The target is NADH-quinone oxidoreductase from Chloroflexota.

Target sequence: MSVVIHSRSLYQVAEFLKNTPGLDFDYLTNLAAVDYLDYFEVVYHLVSLKHNHSLVLKTRCYDRDKPVVPSVVSLWRAADFQEREAYDLMGIVFQGHPNLKRLLLWEGFVGHPLRRDYL

Starting nanobody, numbered sequentially along the chain: QVQLVESGGGLVQTGGSLRLSCAASGRTSSIYAMGWFRQAPGKEREFVSSIVFKFEALFYANSVKGRFTISRDNAKNTVYLQMNSLKAEDTAVYYCAALLNPNPLIMREEEVDYWGQGTQVTVSS

Backbone model:
């Protein structure tokens, strides 16, 4: 099953998925960003071991100049490194991330090399 | 009371597209989510897609991911299912479903409060 949601509702739905009895999505197994040129999409792979079910959560960000989505690090600590990676390589700002700094590239590096308009 | 009317079904070739519509009438302000189930002959009814109105959260079964898109027209209390890249296995009666209970985020068949009459979709090669 997959879910597509606007970034303004991402945190509320993510919190609901984690904390609602019967859902209990306690594990974020992967976080990835994708550049479709018209928008960025952030993809979250969620798992509940208690209920043996999984969900793919997707959110879209249409502003290529100032792409912002809520951080989910407060819900899943596993998101920390992967949000930093998406910031470093795609330029997506994860609002509320406790330490959003470049991870793979030097702080003086100009641009975001995985964007499709990078060159 | 809520009444659901599906439309847009028909015969289409493999690889083709159809757009289903479900118009809700009556006490539509109490609807929390609307969605689509389908039933092929001799098979159980299965979830296809849903939209939860409060969050604009769009849910898709794995079998239709990337091919089907659910959307809503709030002004007309109408939900649409755009079906692209249709396959023979998509042949079924498609039922519109409505859920009033705000607790379940994921729509389950046994929790559906109102059903439409169904519309036939036939995909031929």
């Amino acid at each position: 099953m997959s879910v597509v949601i606007h970034s303004r509702s991402l945190y509320q739905v993510a919190e609901f998925l984690k904390n609602t009895p019967g859902l209990d999505f306690d594990y974020l197994t992967n976080l990835a960003a994708v550049d479709y040129l018209d928008y960025f999409e952030v993809v979250y792979h969620l798992v509940s071991l208690k209920h043996n079910h999984s969900l793919v959560l997707k959110t879209r960000c249409y502003d290529r100049d100032k792409p912002v989505v809520p951080s989910v690090v407060s819900l899943w600590r596993a998101a920390d490194f992967q949000e930093r990676e998406a910031y470093d390589l795609m330029g997506i700002v994860f609002q509320g991330h406790p330490n959003l700094k470049r991870l793979l590239l030097w702080e003086g590096f100009v641009g975001h090399p995985l964007r499709r308009d990078y060159l | 009371q809520v009444q659901l009317v599906e439309s847009g079904g028909g015969l289409v070739q493999t690889g083709g597209s159809l757009r289903l519509s479900c118009a809700a009438s009556g006490r539509t302000s109490s609807i929390y989510a609307m969605g689509w189930f389908r039933q092929a002959p001799g098979k159980e009814r299965e979830f296809v897609s849903s939209i939860v109105f409060k969050f604009e959260a769009l849910f898709y079964a794995n079998s239709v991911k990337g091919r089907f898109t659910i959307s809503r027209d709030n002004a007309k209390n109408t939900v649409y299912l755009q079906m692209n890249s249709l396959k023979a296995e998509d042949t079924a009666v498609y039922y519109c479903a409505a859920l009033l209970n705000p607790n379940p985020l994921i729509m389950r068949e046994e929790e559906v409060d109102y059903w439409g009459q169904g519309t036939q979709v036939t995909v031929s090669s």

Every structure here is a model, and every gain, loss or lack of change is computed rather than measured.

The first variant changes the binder's Phe59 to Met. This CDR2 ring rests against Met1 and Val3 at the start of the target chain. The predicted effect is strongly negative, so the starting design remains the current lead. The variant cannot be placed reliably on the target. Met is also hydrophobic, which suggests that the site needs the broad, rigid face of a ring more than a flexible, greasy chain.

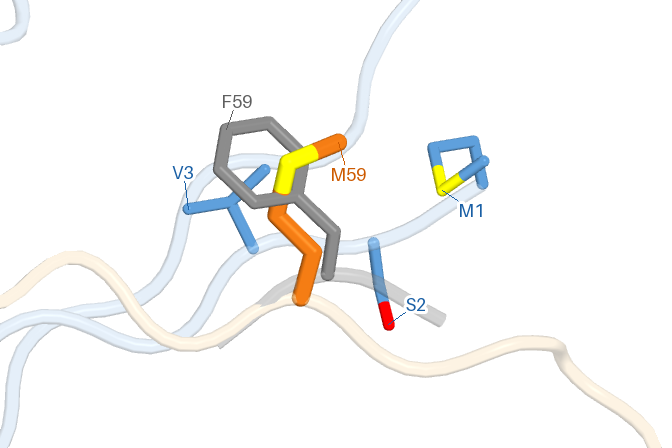
Phe59 to Met near the target's Met1, Ser2 and Val3, with the old side chain gray, the new one orange and target residues blue. In every panel, a dashed line is a polar contact in that particular model; a bond that most other predictions lack is treated as absent in the text.

Next is Leu105 to Val in CDR3, where the leucine lies against Phe16 and Leu17 of a target helix. This variant ranks far lower and is dropped. No dependable binding geometry emerges. Val is shorter and branches close to the backbone, so it probably cannot reach the surface that Leu covers.

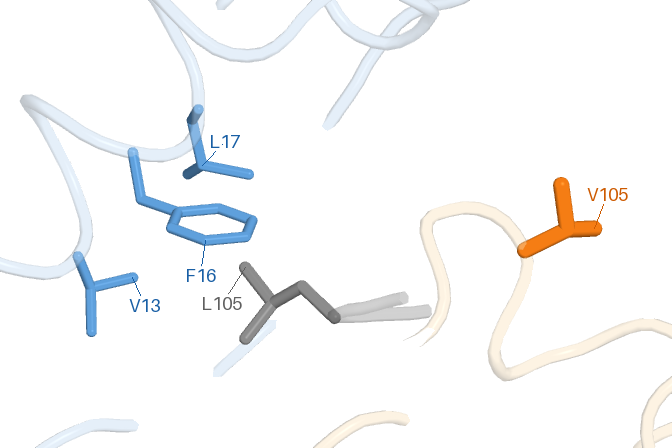
Leu105 to Val, laid onto the earlier design's pose, with the target's Val13, Phe16 and Leu17.

In CDR2, Leu58 makes a backbone-to-backbone hydrogen bond with the target's strand residue Val4 and also touches it with its side chain. With Leu58 to Glu, predicted binding is reduced, and Leu stays. The hydrogen bond survives, as it needs no particular side chain, but the nonpolar contact goes. A carboxylate is probably a poor neighbor for valine.

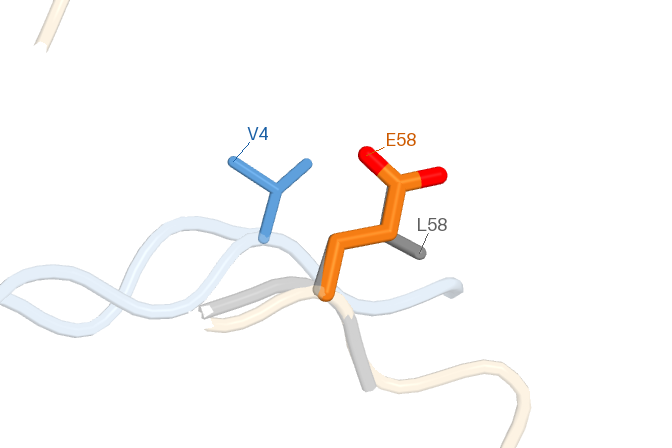
Leu58 to Glu beside the target's Val4.

Two replacements now come together, Tyr32 to Asn in CDR1 and Pro104 to Leu in CDR3. Neither original residue keeps a consistent hold on the target. The pair comes out ahead in the prediction and becomes the current lead.

The new residues make no lasting contact either, and the binder's Leu58 even loses its side-chain contact with Val4, so the contacts do not explain the gain. Removing a proline next to Leu105 might let CDR3 settle differently, but neither replacement can be credited separately.

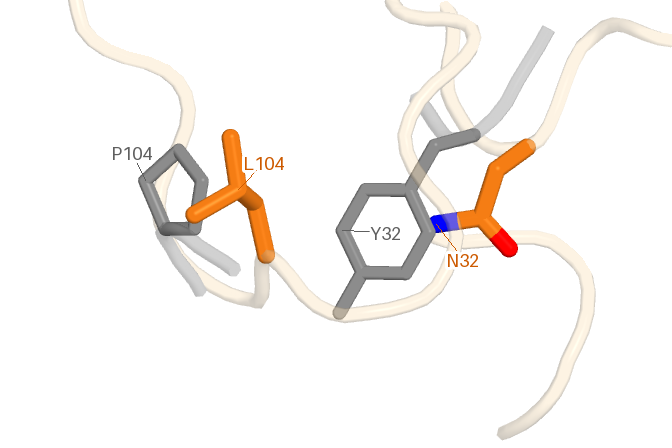
Pro104 to Leu and Tyr32 to Asn, with no target residue close enough to be drawn.

Ala57 to Pro alters a CDR2 residue that only grazes the target's Val3, Val4 and Ile5. The variant ranks lower than the current lead and is set aside.

Pro57 does settle against Ile5 and Val13, and the binder's Tyr60 picks up Val4. However, the binder's Phe55 loses Val13, its Glu56 loses a salt bridge to Arg8, and its Leu105 loses Leu17. Proline restricts the backbone, and it seems to shift the fit in a way that costs more than the new contacts return.

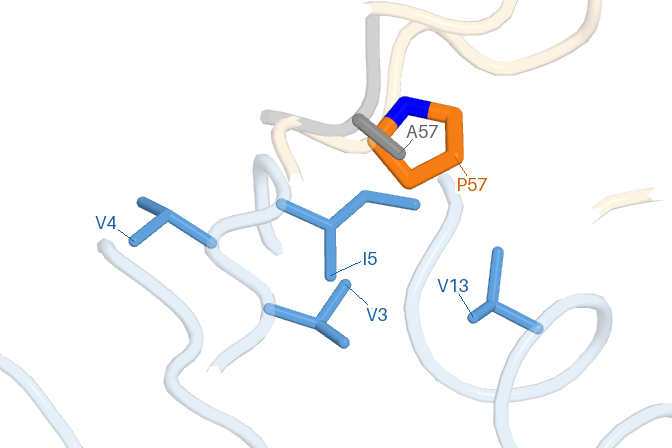
Ala57 to Pro with the target's Val3, Val4, Ile5 and Val13.

The binder's Phe55, also in CDR2, lies against Ser9, Gln12 and Val13 on the target helix and has a backbone hydrogen bond to Ser9. Phe55 to Tyr is predicted to be advantageous, and it joins Asn32 and Leu104 in the current lead.

Tyr keeps the same partners and the same hydrogen bond, so no new interaction accounts for the improvement. Possibly its hydroxyl suits the partly polar surroundings of Ser9 and Gln12 while the ring still covers Val13.

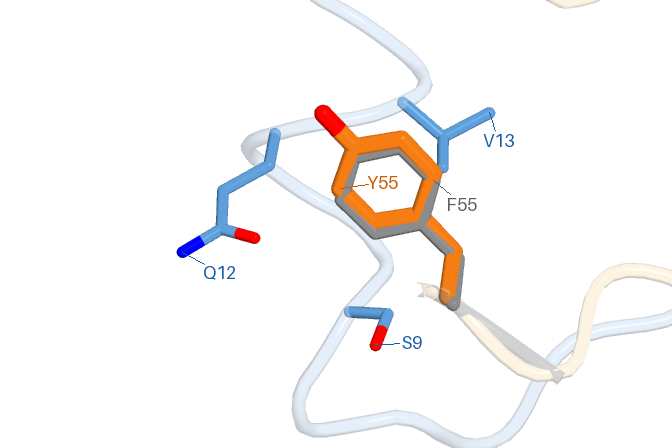
Phe55 to Tyr with the target's Ser9, Gln12 and Val13.

Leu105 to Tyr puts an aromatic ring in place of the CDR3 contact with the target's Phe16 and Leu17. Predicted binding is greatly reduced, and the lead keeps Leu. Tyr105 still meets Phe16 but misses Leu17. The neighboring Ile106 loses the target's Met1, while Ala57 gains firmer contact with Ile5. The larger ring probably fits poorly and displaces this stretch of CDR3.

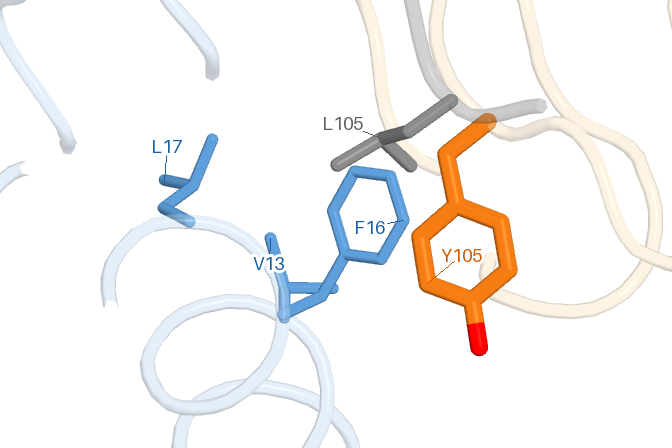
Leu105 to Tyr with the target's Val13, Phe16 and Leu17.

The following variant, Leu105 to Asn, presents an amide to that same Phe16 and Leu17 patch. It comes out far behind in the prediction and is discarded. The model finds no trustworthy arrangement for the complex. Asn branches like Leu but is polar, and covering it with nonpolar residues would leave its hydrogen bonding unsatisfied. Taken with Val and Tyr, this suggests that both shape and hydrophobicity matter here.

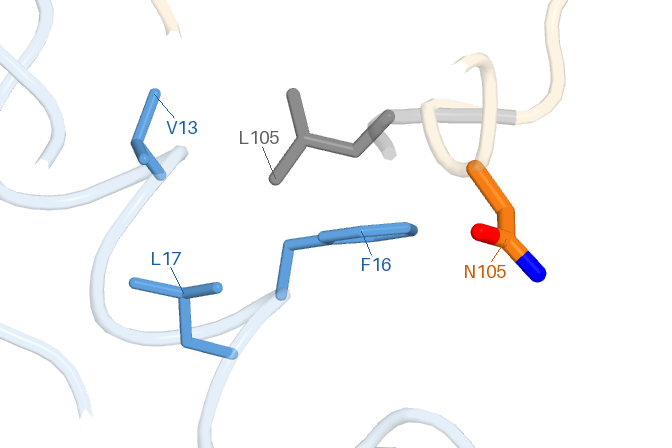
Leu105 to Asn with the target's Val13, Phe16 and Leu17.

Ala57 to His is then combined with Leu105 to Asn. In the current lead, the alanine brushes the target strand from Val3 to Ile5, and the leucine covers Phe16 and Leu17. The combination is predicted to be severely damaging, and neither replacement is kept. Its position on the target is uncertain. Since Asn105 does this by itself, we learn little about His57 except that it offers no rescue.

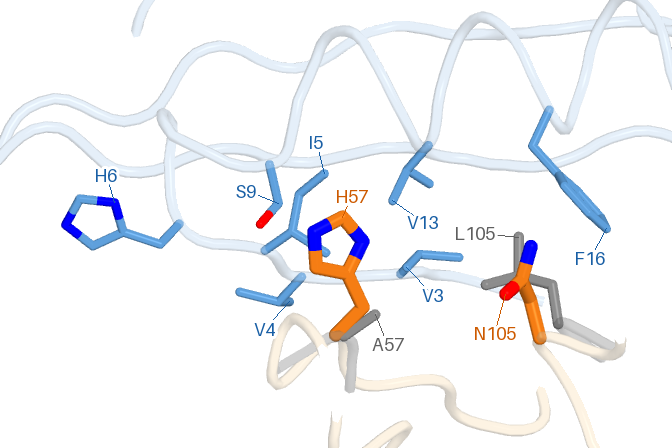
Leu105 to Asn and Ala57 to His, laid onto the earlier design's pose, with the target's Val3, Val4, Ile5, His6, Ser9, Val13 and Phe16.

Another variant pairs Tyr55 to Lys with Phe59 to Ala. The first ring sits on the target's Ser9, Gln12 and Val13, and the second on Met1 and Val3. It ranks far lower, leaving the lead unchanged, and yields no convincing docked structure. Losing both CDR2 rings probably strips away much of the packing against helix and strand, though this variant cannot divide the loss between them.

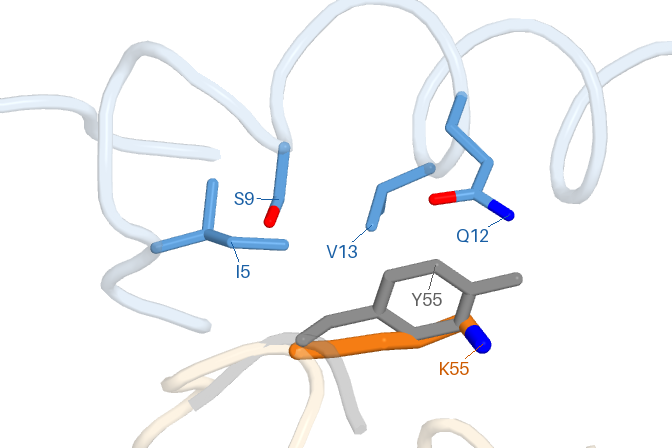
Tyr55 to Lys with the target's Ile5, Ser9, Gln12 and Val13.

Tyr55 to His is tried alongside Leu58 to Glu. Here the tyrosine again starts from its place on the target helix, while the leucine has only its backbone bond to Val4. The predicted effect is negative, and both replacements are dropped.

His55 retains the hydrogen bond to Ser9 and the contact with Val13 but no longer lies against Ser9 and Gln12. Glu58 keeps the backbone bond. The smaller ring may cover too little of the helix, but Glu58 was unfavorable on an earlier lead and could account for the drop.

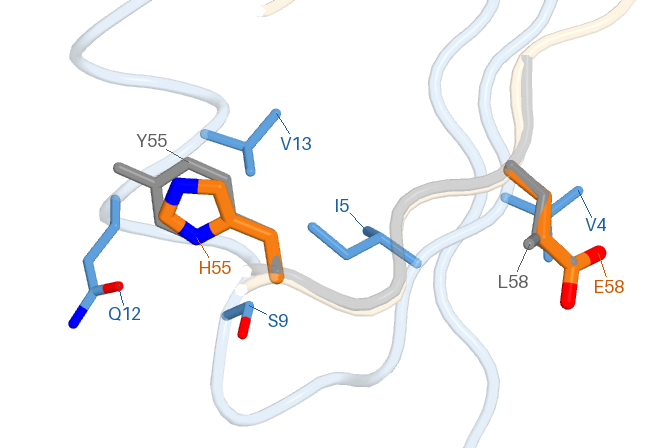
Tyr55 to His and Leu58 to Glu with the target's Val4, Ile5, Ser9, Gln12 and Val13.

Tyr55 to Lys on its own replaces the ring that covers the target's Ser9, Gln12 and Val13. Predicted binding falls sharply, so Tyr stays. Even with Phe59 intact, the binding mode is unresolved, which shows that Lys55 alone is enough to upset the model. A flexible, charged chain probably cannot substitute for a flat ring, and it may also be repelled by the target's nearby Arg8.

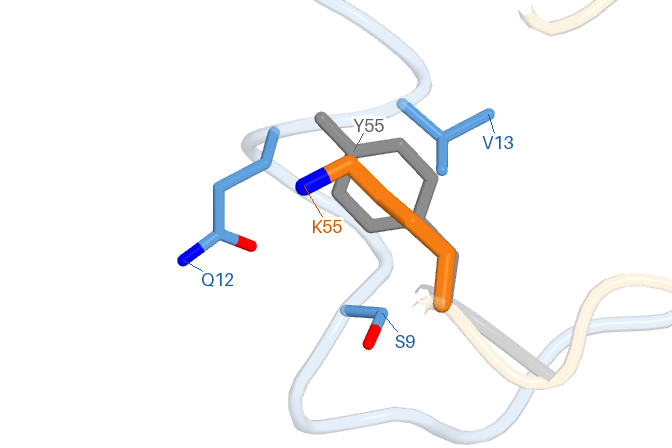
Tyr55 to Lys with the target's Ser9, Gln12 and Val13.

Leu58 to Trp comes next, together with Ile106 to Tyr. Leu58 pairs with the target's Val4 through its backbone, and Ile106 in CDR3 nestles against Met1 and Leu23. This variant finishes far behind in the prediction and is not carried forward. There is no reliable complex from which to read new contacts. Either large ring could crowd its site, and the two effects cannot be separated.

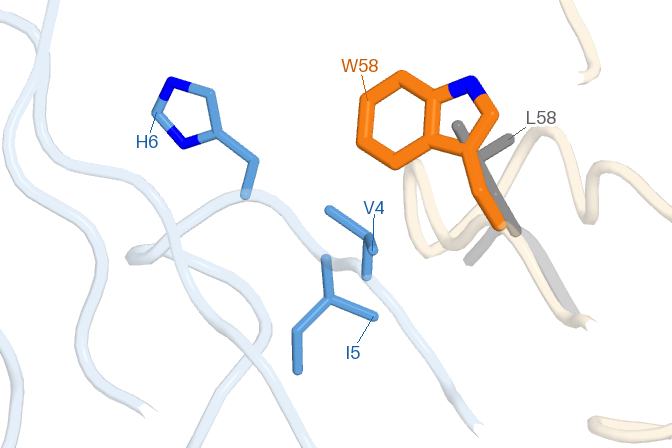
Leu58 to Trp with the target's Val4, Ile5 and His6.

Back in CDR1, Asn32 to Phe changes a residue with no regular partner on the target. Predicted binding is improved, and Phe32 enters the current lead alongside Tyr55 and Leu104.

Phe32 does not engage the target either, so the contacts offer no explanation. It may help organize the binder's own loops. The result also cautions against crediting the earlier gain to losing the ring at position 32, since restoring a ring is favorable here.

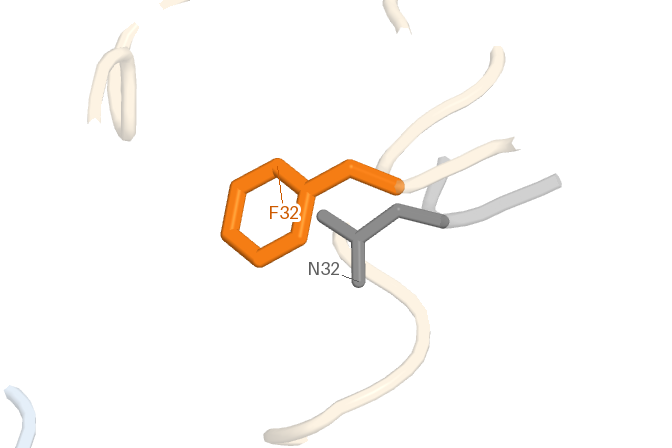
Asn32 to Phe, with no target residue near enough to be drawn.

Leu58 to Trp is also tested with Ile106 to Thr, again changing the residue bonded to the target's Val4 and the one touching Met1 and Leu23. The predicted effect is heavily negative, and the lead stands. The model cannot settle on a placement. Thr keeps the branching of Ile but is smaller and more polar, which could weaken that nonpolar contact. Still, Trp58 is present in both variants that alter position 106 and could explain both results.

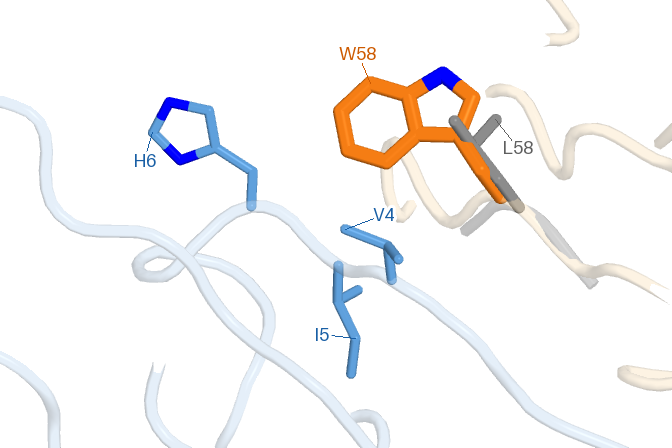
Leu58 to Trp beside the target's Val4, Ile5 and His6.

In CDR3, Asn103 to Tyr is combined with Arg108 to Ser. Asn103 skims the target's Phe16 and Thr20, and Arg108 has only glancing contact with Gly22 and Leu23. The variant ranks lower, and neither replacement is adopted. Tyr103 makes just a faint contact with Phe16, while Ser108 has no persistent partner. These peripheral residues may support the edge of the interface or the loop's shape, but which replacement matters is unclear.

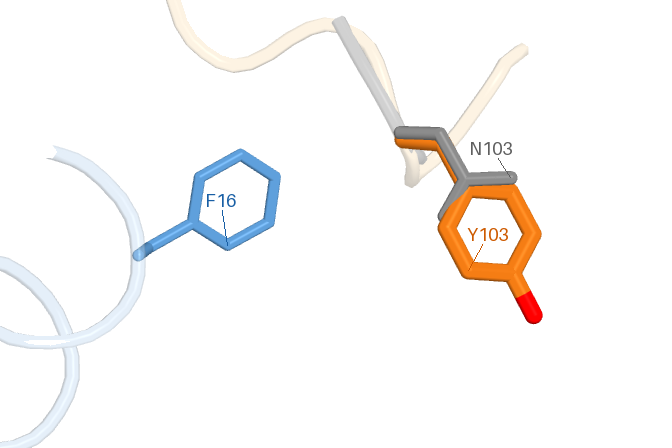
Asn103 to Tyr near the target's Phe16.

The best design overall carries Tyr32 to Phe, Phe55 to Tyr and Pro104 to Leu. It ranks far higher than the start, and its interface is predicted with confidence.

Final sequence: QVQLVESGGGLVQTGGSLRLSCAASGRTSSIFAMGWFRQAPGKEREFVSSIVFKYEALFYANSVKGRFTISRDNAKNTVYLQMNSLKAEDTAVYYCAALLNPNLLIMREEEVDYWGQGTQVTVSS

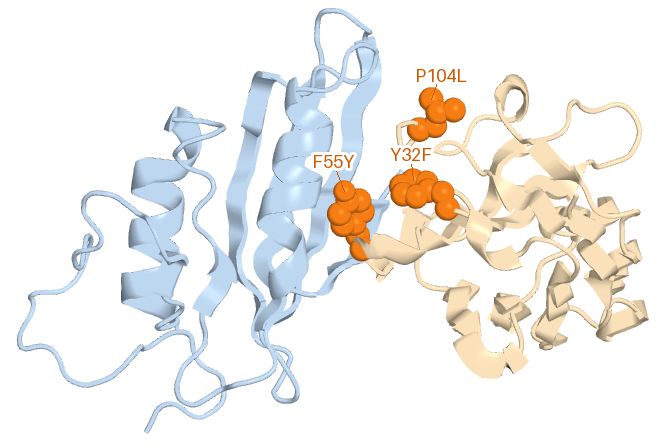
The whole final complex, with the target pale blue, the binder pale orange and the side chains that differ from the start as orange spheres.

For this target, the predictions favor a binder that pairs with the first strand and covers the adjacent helix. The binder's Leu58 and Tyr60 form backbone hydrogen bonds with the target's Val4 and Ser2. Its Phe59 covers Met1 and Val3, and its framework adds contacts to Met1 through the Phe47 ring and a hydrogen bond from Asn62.

On the helix, the predictions favor an aromatic residue at binder position 55, with Tyr the best of those tried, and Leu at 105 against the target's Phe16 and Leu17. The binder's Glu56 forms a salt bridge with Arg8, and its Ile106 touches Met1 and Leu23, although neither was changed alone. Away from the contact surface, Phe32 is favored over Asn, while Leu104 is supported only as part of a pair.

The replacements to avoid, by these predictions, are Met at 59, Lys at 55, Pro at 57, Glu at 58, and Val, Tyr or Asn at 105. Trp58 is suspect but never isolated. The binder's Lys65 also sits close to the target's Lys58, a possible repulsion that remains untested.